Mutating a nanobody against a TusA-related sulfurtransferase

The target is a TusA-related sulfurtransferase from Pseudomonadales: MSEPIIVDARRLLCPLPVIRLQQAVKKAPKGSLIRVLATDPGVQNDIPAWCRVHQLQVVRLEQIDREWVVEVQA

The starting nanobody, numbered sequentially along its chain, is: EVQLVESGGGLVQPGGSLRLSCAASGRTSSIEAYGWFRQAPGKGRELVASILVRGGFTYYPDSVEGRFTISRDNAKRMVYLQMNSLRAEDTAVYYCAAIDEYASYDSDFYWGQGTQVTVSS

Modelled complex:
């Protein structure tokens, strides 16, 4: 089981979380799991939409204690 | 080192349209995204549209989706916000922002001075 690459985007306004995801995907080995931590609820919409355009799979999208966790397969 | 100048704000009736313009100058080569934000009295700034420089991906929150459109003219270094079907709740100061690849927080963005949009009958 591989460790996810953590992108801590908590307390960042959109579009910063998706910008950080884009930067992380660019650097990540193919097949890496990337976990984005966020508080702006916009990530529930903009990250999946961005992933759809770039043909990446969102494998986790949930809210825990007013924070969002989004996992993307690079 | 990046300067942003907004224009196009004004008074409009509900259901009307406005087009905001943002002229970018200076060293824009490290900019990753442009955004339009708005701030109503007594509220924080909220994003209403963004566009990523690489790939041109656009995003809108639900409150404006289908009514607002962000676009860029890279050659002219212009960013636009087309606002249609305006409502009273769209009344705010609208800010253009440029988001550097090194920005960590919204205080690190390059901000324009803002342009007032007032939607009133």
């Amino acid at each position: 089981m591989s460790e996810p690459i953590i992108v801590d985007a908590r307390r960042l306004l959109c579009p910063l979380p998706v910008i950080r995801l884009q930067q992380a995907v660019k650097k990540a080995p193919k097949g890496s799991l990337i976990r984005v931590l966020a508080t702006d609820p916009g990530v529930q919409n903009d990250i999946p939409a961005w992933c759809r355009v770039h043909q990446l799979q969102v494998v986790r999208l949930e809210q825990i204690d007013r924070e969002w966790v989004v996992e993307v397969q690079a | 080192e990046v300067q942003l100048v907004e224009s196009g704000g004004g008074l409009v009736q509900p259901g009307g349209s406005l087009r905001l313009s943002c002229a970018a100058s200076g060293r824009t080569s490290s900019i990753e995204a442009y955004g339009w934000f708005r701030q109503a009295p007594g509220k924080g700034r909220e994003l209403v549209a963004s566009i990523l420089v690489r790939g041109g991906f656009t995003y809108y929150p639900d409150s404006v989706e289908g009514r607002f459109t962000i676009s860029r003219d890279n050659a002219k270094r212009m960013v636009y916000l087309q606002m249609n079907s305006l409502r009273a709740e769209d009344t705010a100061v609208y800010y253009c922002a440029a988001i550097d690849e090194y920005a960590s927080y919204d205080s690190d963005f390059y901000w324009g001075q803002g342009t007032q949009v007032t939607v009133s009958s």

All structures and binding changes here are computed predictions, not measurements.

1. The predicted effect of D106L on binding, judged against the starting design, is a reduction. D106, in the nanobody's CDR3, rests against target L13. Leucine looks like a natural partner for that hydrophobic side chain, but the variant cannot be placed reliably on the target, so no contacts explain the loss. The starting design remains the incumbent.

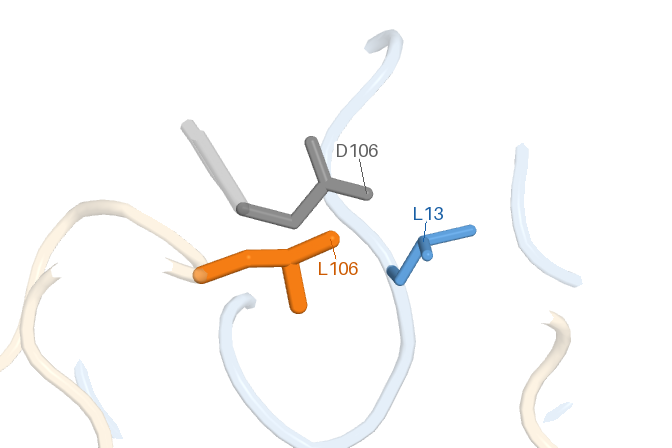
D106L beside target L13, with the old side chain gray, the new one orange and the target's residues blue. Dashes in these pictures mark polar contacts in a single prediction; the discussion ignores those that don't recur across predictions.

2. What Y59Q produces is tighter predicted binding. In CDR2, Y59 lies against target N45 and D46, whereas the slimmer glutamine meets C14 and D46. Binder F57 also gains target V18, while binder Y105 loses target L12. A flexible amide may suit this partly polar patch better than a bulky ring. Y59Q is carried forward.

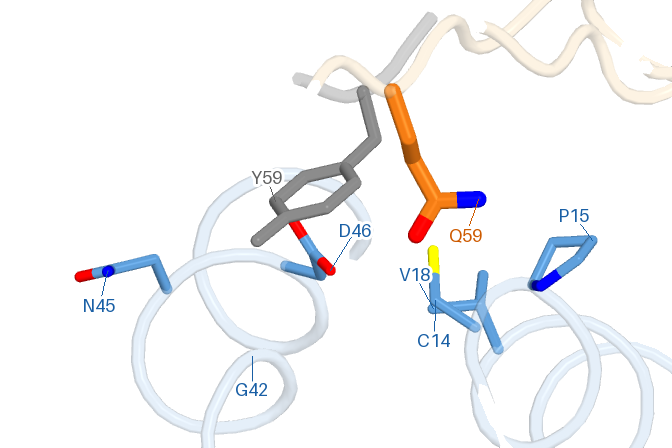
Y59Q among target C14, P15, V18, G42, N45 and D46.

3. If R54I is introduced, the forecast for binding is essentially no change. R54 in CDR2 touches target Q22 and holds its positive charge near that of target K26. Isoleucine removes the charge but only grazes those residues, and binder Q59 gains a hydrogen bond to target D46. Reduced repulsion may be offset by poorer packing. The incumbent keeps R54.

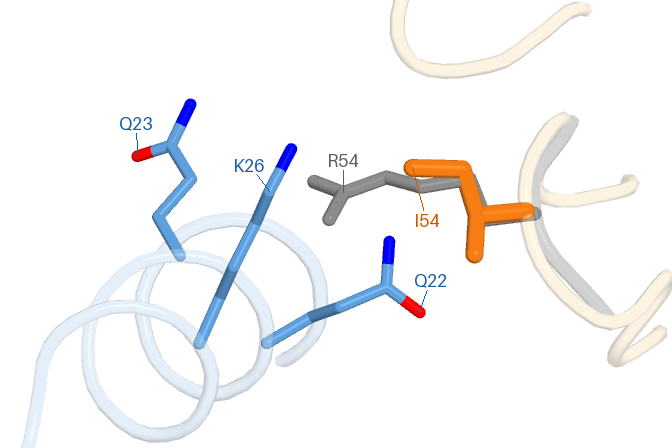
R54I near target Q22, Q23 and K26.

4. The modelled effect of Q59Y/I99T/E101S on binding is a large reduction. In the incumbent, Q59 meets target C14 and D46. In CDR3, I99 covers target P15 and I19, and E101 has a backbone hydrogen bond with target Q23. The variant has no dependable pose. Polar threonine may serve the hydrophobic patch poorly, but no single mutation can be blamed.

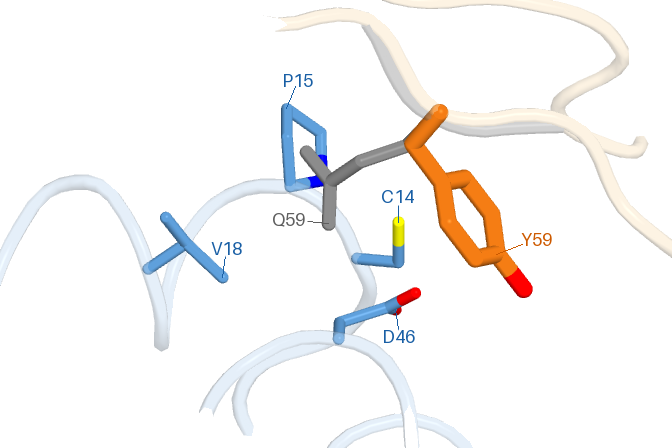
Q59Y, with the variant laid onto the earlier pose, near target C14, P15, V18 and D46.

5. What S50D/F57Y/I99V yields is much weaker predicted binding. Beforehand, binder S50 and I99 both touch target P15, and F57 sits against V18, A49, W50 and V53 on the target's helices. Adding a charge and a hydroxyl beside such nonpolar surfaces could be costly, though the variant's placement is uncertain and the mutations cannot be separated.

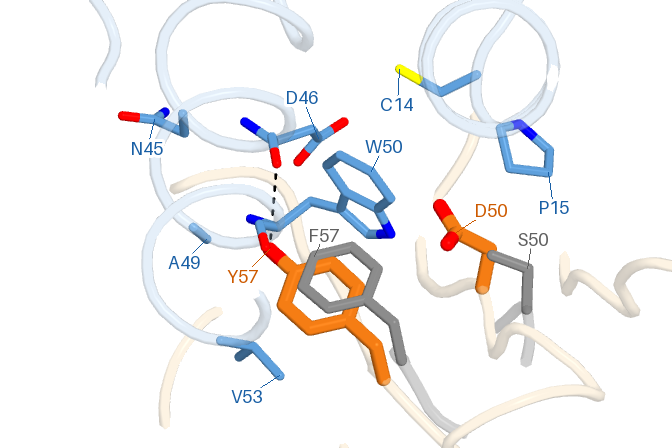
F57Y and S50D with target C14, P15, N45, D46, A49, W50 and V53.

6. If D106L is introduced again, now alongside Q59, the predicted verdict is improvement. Neither side chain holds a steady target contact here, but hydrogen bonds appear from binder Q59 to target D46 and from binder S104 to target R20. The benefit seems indirect, perhaps through the way CDR3 settles, and it depends on the background, since the same mutation hurt the starting design. The incumbent becomes Y59Q/D106L.

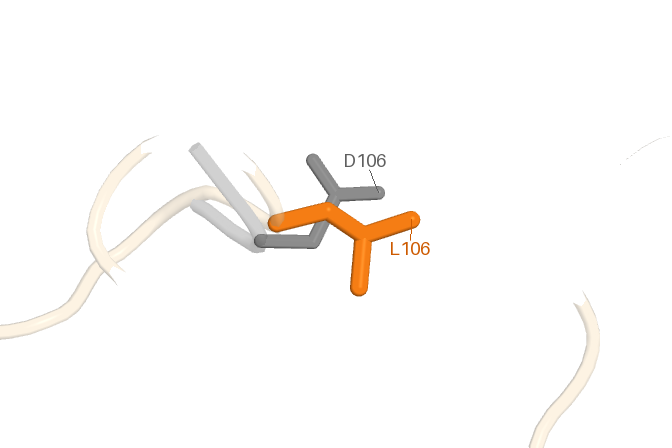
D106L, with no target residue close enough to be drawn.

7. The computed effect of Q59N, judged against the new incumbent, is a large reduction in binding. Q59 lies against target C14, P15, V18 and D46 and hydrogen-bonds to D46. Asparagine, one methylene shorter, keeps only the hydrogen bond, and binder F57 loses target V18. In this pose, glutamine's reach appears to matter, and Q59 stays.

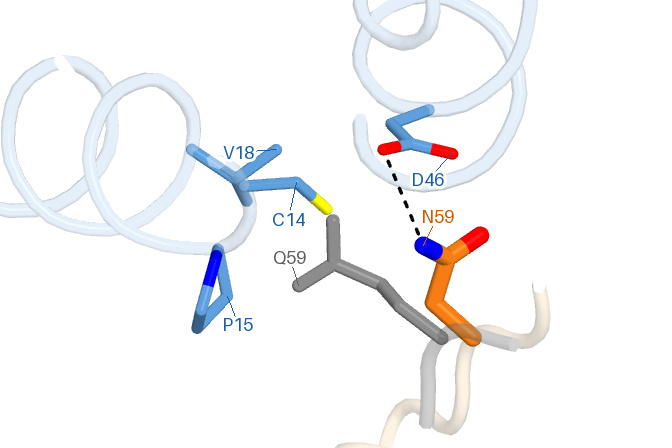
Q59N beside target C14, P15, V18 and D46.

8. What R54S/Q59Y/I99V produces is far weaker modelled binding. The mutations replace the arginine beside target Q22, the glutamine bonded to target D46 and the isoleucine over target P15 and I19. No trustworthy arrangement of the complex emerges, so it is unclear which change matters most.

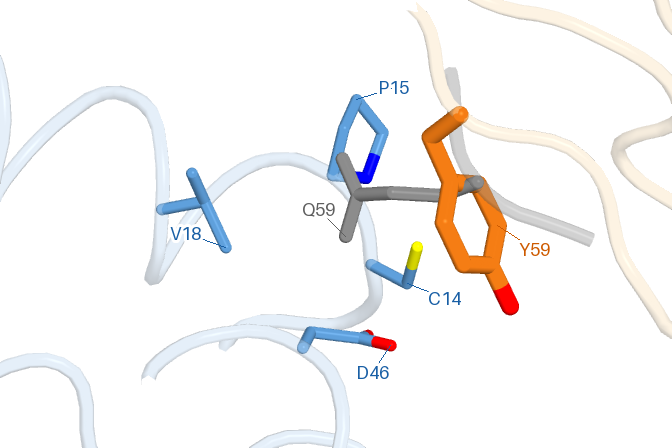
Q59Y with target C14, P15, V18 and D46.

9. If S104L is introduced, the expected result is severely impaired binding. The small CDR3 serine hydrogen-bonds to target R20. Leucine has no hydroxyl to offer and merely brushes target L12, L16 and R20, while binder F57 loses target V53. Loose hydrophobic contact seems a poor trade for that bond, and S104 is retained.

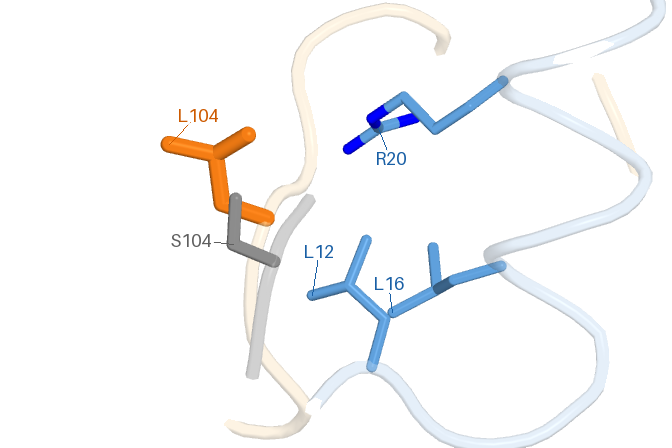
S104L near target L12, L16 and R20.

10. The predicted effect of A103D on binding is a reduction. An aspartate in CDR3 might be expected to pair with target R20, but no salt bridge appears: both alanine and aspartate show only a backbone hydrogen bond with it. The contacts do not explain the loss, and A103 stays.

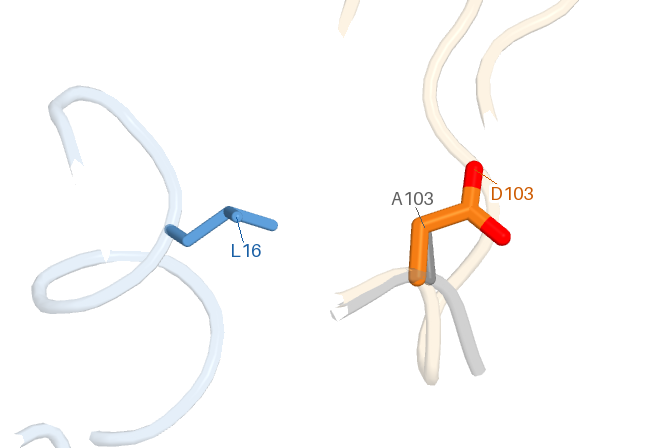
A103D with target L16.

11. What I99V produces on its own is weaker predicted binding. Isoleucine spans target P15 and I19, while valine, one carbon smaller, reaches only I19. The missing proline contact is the likely cost in this pose, and the incumbent is unchanged.

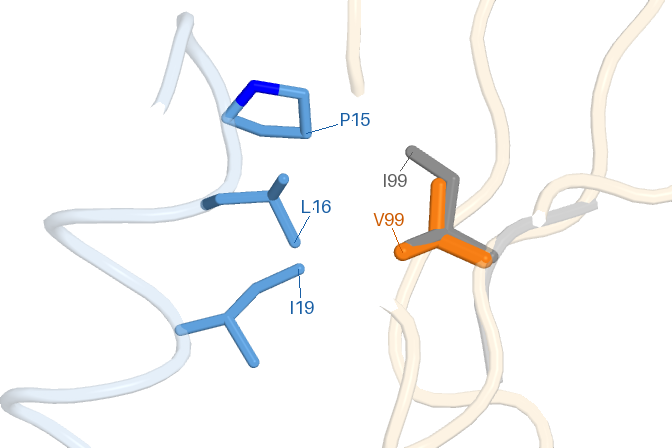
I99V beside target P15, L16 and I19.

12. If R54S/F57L/Q59Y is introduced, the computed verdict is a large impairment. S54 only skims target Q22 and H54. L57 keeps target A49 and W50 but gives up V18 and V53, and Y59 keeps target C14 and D46 without P15, V18 or the hydrogen bond. Thinner contact across CDR2 plausibly explains the drop, although each mutation's share is unknown.

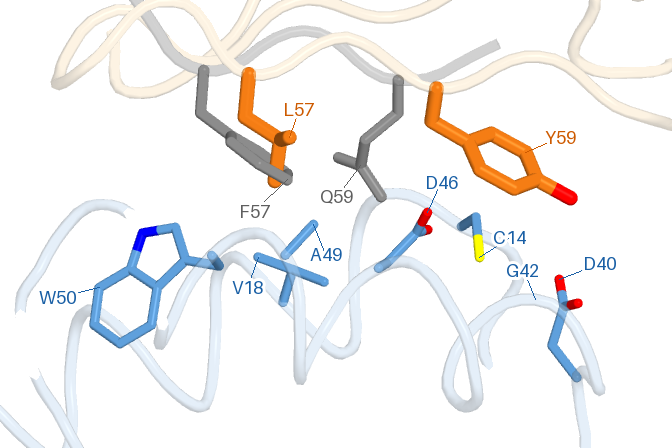
Q59Y and F57L among target C14, V18, D40, G42, D46, A49 and W50.

13. The modelled effect of L52F on binding is a reduction. L52 in CDR2 makes only glancing contact with target V18, I19, Q22 and W50, and phenylalanine presses against them all. However, binder F57 loses target V53 and binder Q59 loses target V18. In this setting the ring may fill space at its neighbours' expense, and the variant is set aside.

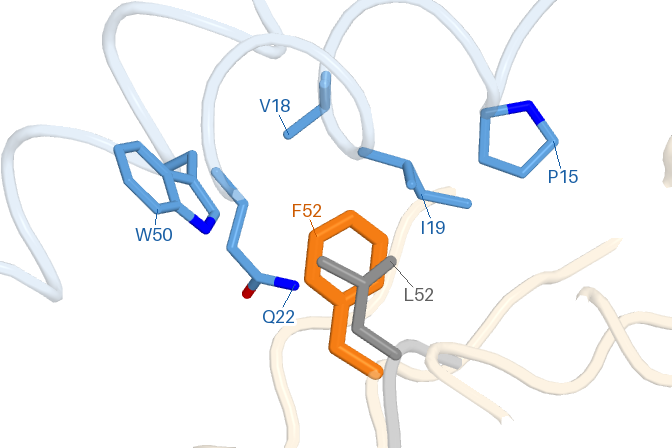
L52F among target P15, V18, I19, Q22 and W50.

14. What L52F/Q59N/I99V produces is much tighter predicted binding, although each mutation alone lost to this same incumbent. The pose shifts. F52 settles against target P15 and V18, and V99 keeps target I19. N59 trades glutamine's contacts with target C14, P15 and V18 for hydrogen bonds to N45 and the G42 backbone, while still bonding to D46. Elsewhere, binder E32 bonds to target Q22, framework F37 meets target L13, and binder R54 leaves target K26 for V53. Binder S50 and F57 lose target P15 and V18, respectively. One larger and two shorter side chains seem to allow a fit that none achieves alone. All three are carried forward.

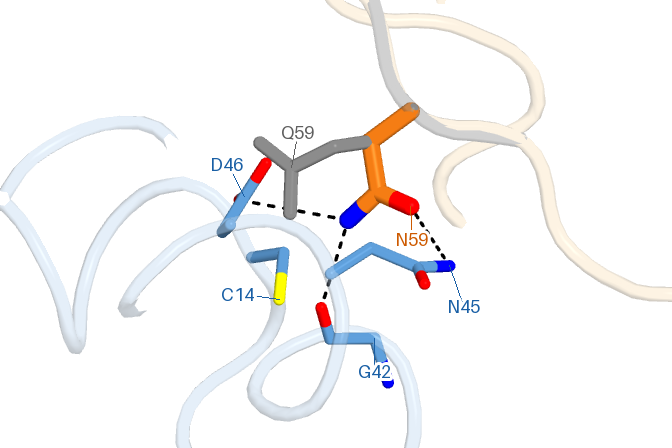
Q59N, with the old binder laid onto the new pose, near target C14, G42, N45 and D46.

15. If F57L/N59Y/S104V is introduced, binding is predicted to suffer badly. The incumbent has F57 against target A49, W50 and V53, N59 bonded to target G42, N45 and D46, and S104 in a backbone hydrogen bond with target R20. Tyrosine probably cannot reproduce the compact amide's bonds, but with several mutations and no reliable pose, the cause remains open.

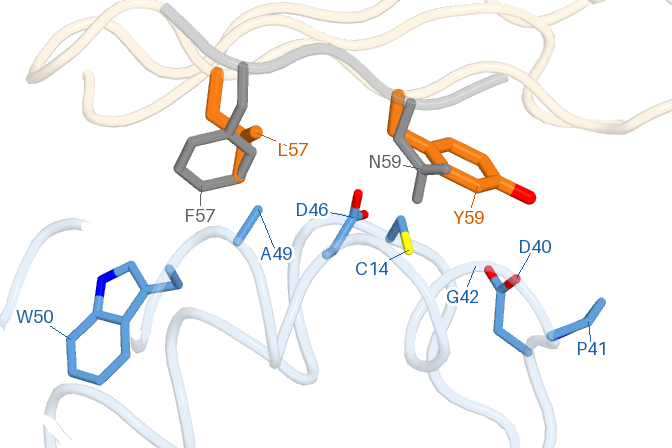
N59Y and F57L with target C14, D40, P41, G42, D46, A49 and W50.

16. The computed effect of F57Y on binding is a large reduction. With just an added hydroxyl, the ring keeps target A49 but leaves W50 and V53 for N45 and D46. Binder N59 loses its bonds to target G42 and N45, and binder F37 loses target L13. The hydroxyl may draw the ring toward the polar patch and disturb N59 there. F57 stays.

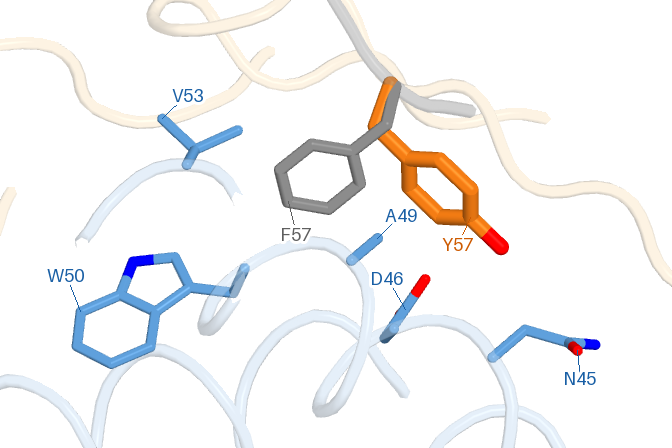
F57Y near target N45, D46, A49, W50 and V53.

17. What the reversion F52L produces is far weaker predicted binding. F52 lies against target P15 and V18, and with leucine there the nanobody has no well-defined placement. The ring that hurt alongside Q59 and I99 appears to be an essential support alongside N59 and V99, and it is kept.

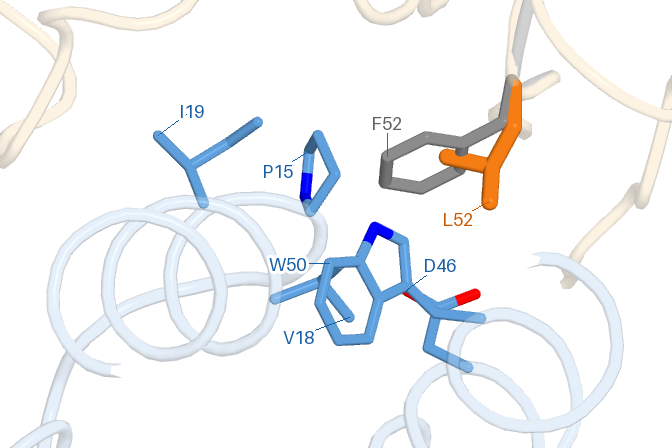
F52L, with the variant laid onto the earlier pose, near target P15, V18, I19, D46 and W50.

The best design overall is variant 14, which carries L52F/Y59N/I99V/D106L relative to the start. Its interface is confidently modelled, and its predicted binding is far better than the starting design's. Its sequence is: EVQLVESGGGLVQPGGSLRLSCAASGRTSSIEAYGWFRQAPGKGRELVASIFVRGGFTNYPDSVEGRFTISRDNAKRMVYLQMNSLRAEDTAVYYCAAVDEYASYLSDFYWGQGTQVTVSS

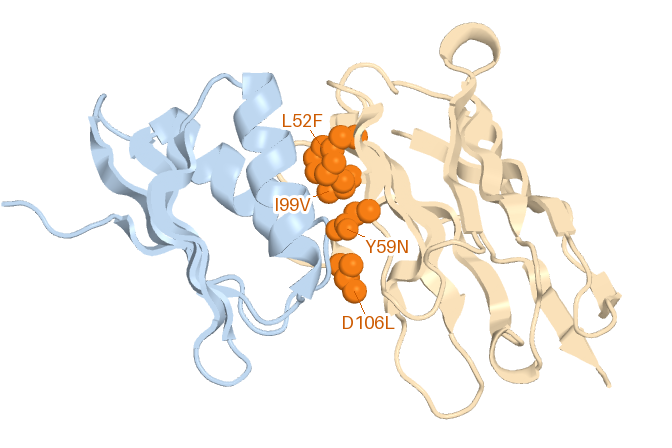
The final complex, with the target pale blue, the binder pale orange and the side chains that differ from the start as orange spheres.

Against this target, the predictions favor hydrophobic cover for the L13 to P15 loop and the neighbouring helices. In CDR2, that means phenylalanine at 52 against target P15 and V18, and phenylalanine at 57 against target A49, W50 and V53. In CDR3, V99 meets target I19, while L106 and F109 together cover target L13, P15 and L16. Framework F37 and L47 add contacts with target L13 and C14.

Around that core, they favor well-placed polar groups. Binder position 59 does best with an amide facing target D46, ideally asparagine when F52 and V99 accompany it. Binder S104 bonds with target R20, E32 with target Q22, and E101 and A103 with target Q23, and E101 also forms a salt bridge with target K26.

The predictions argue against tyrosine at binder position 57 or 59, aspartate at 103 and leucine at 104. They also favor treating F52, N59 and V99 as a set, since each is a predicted liability when introduced alone.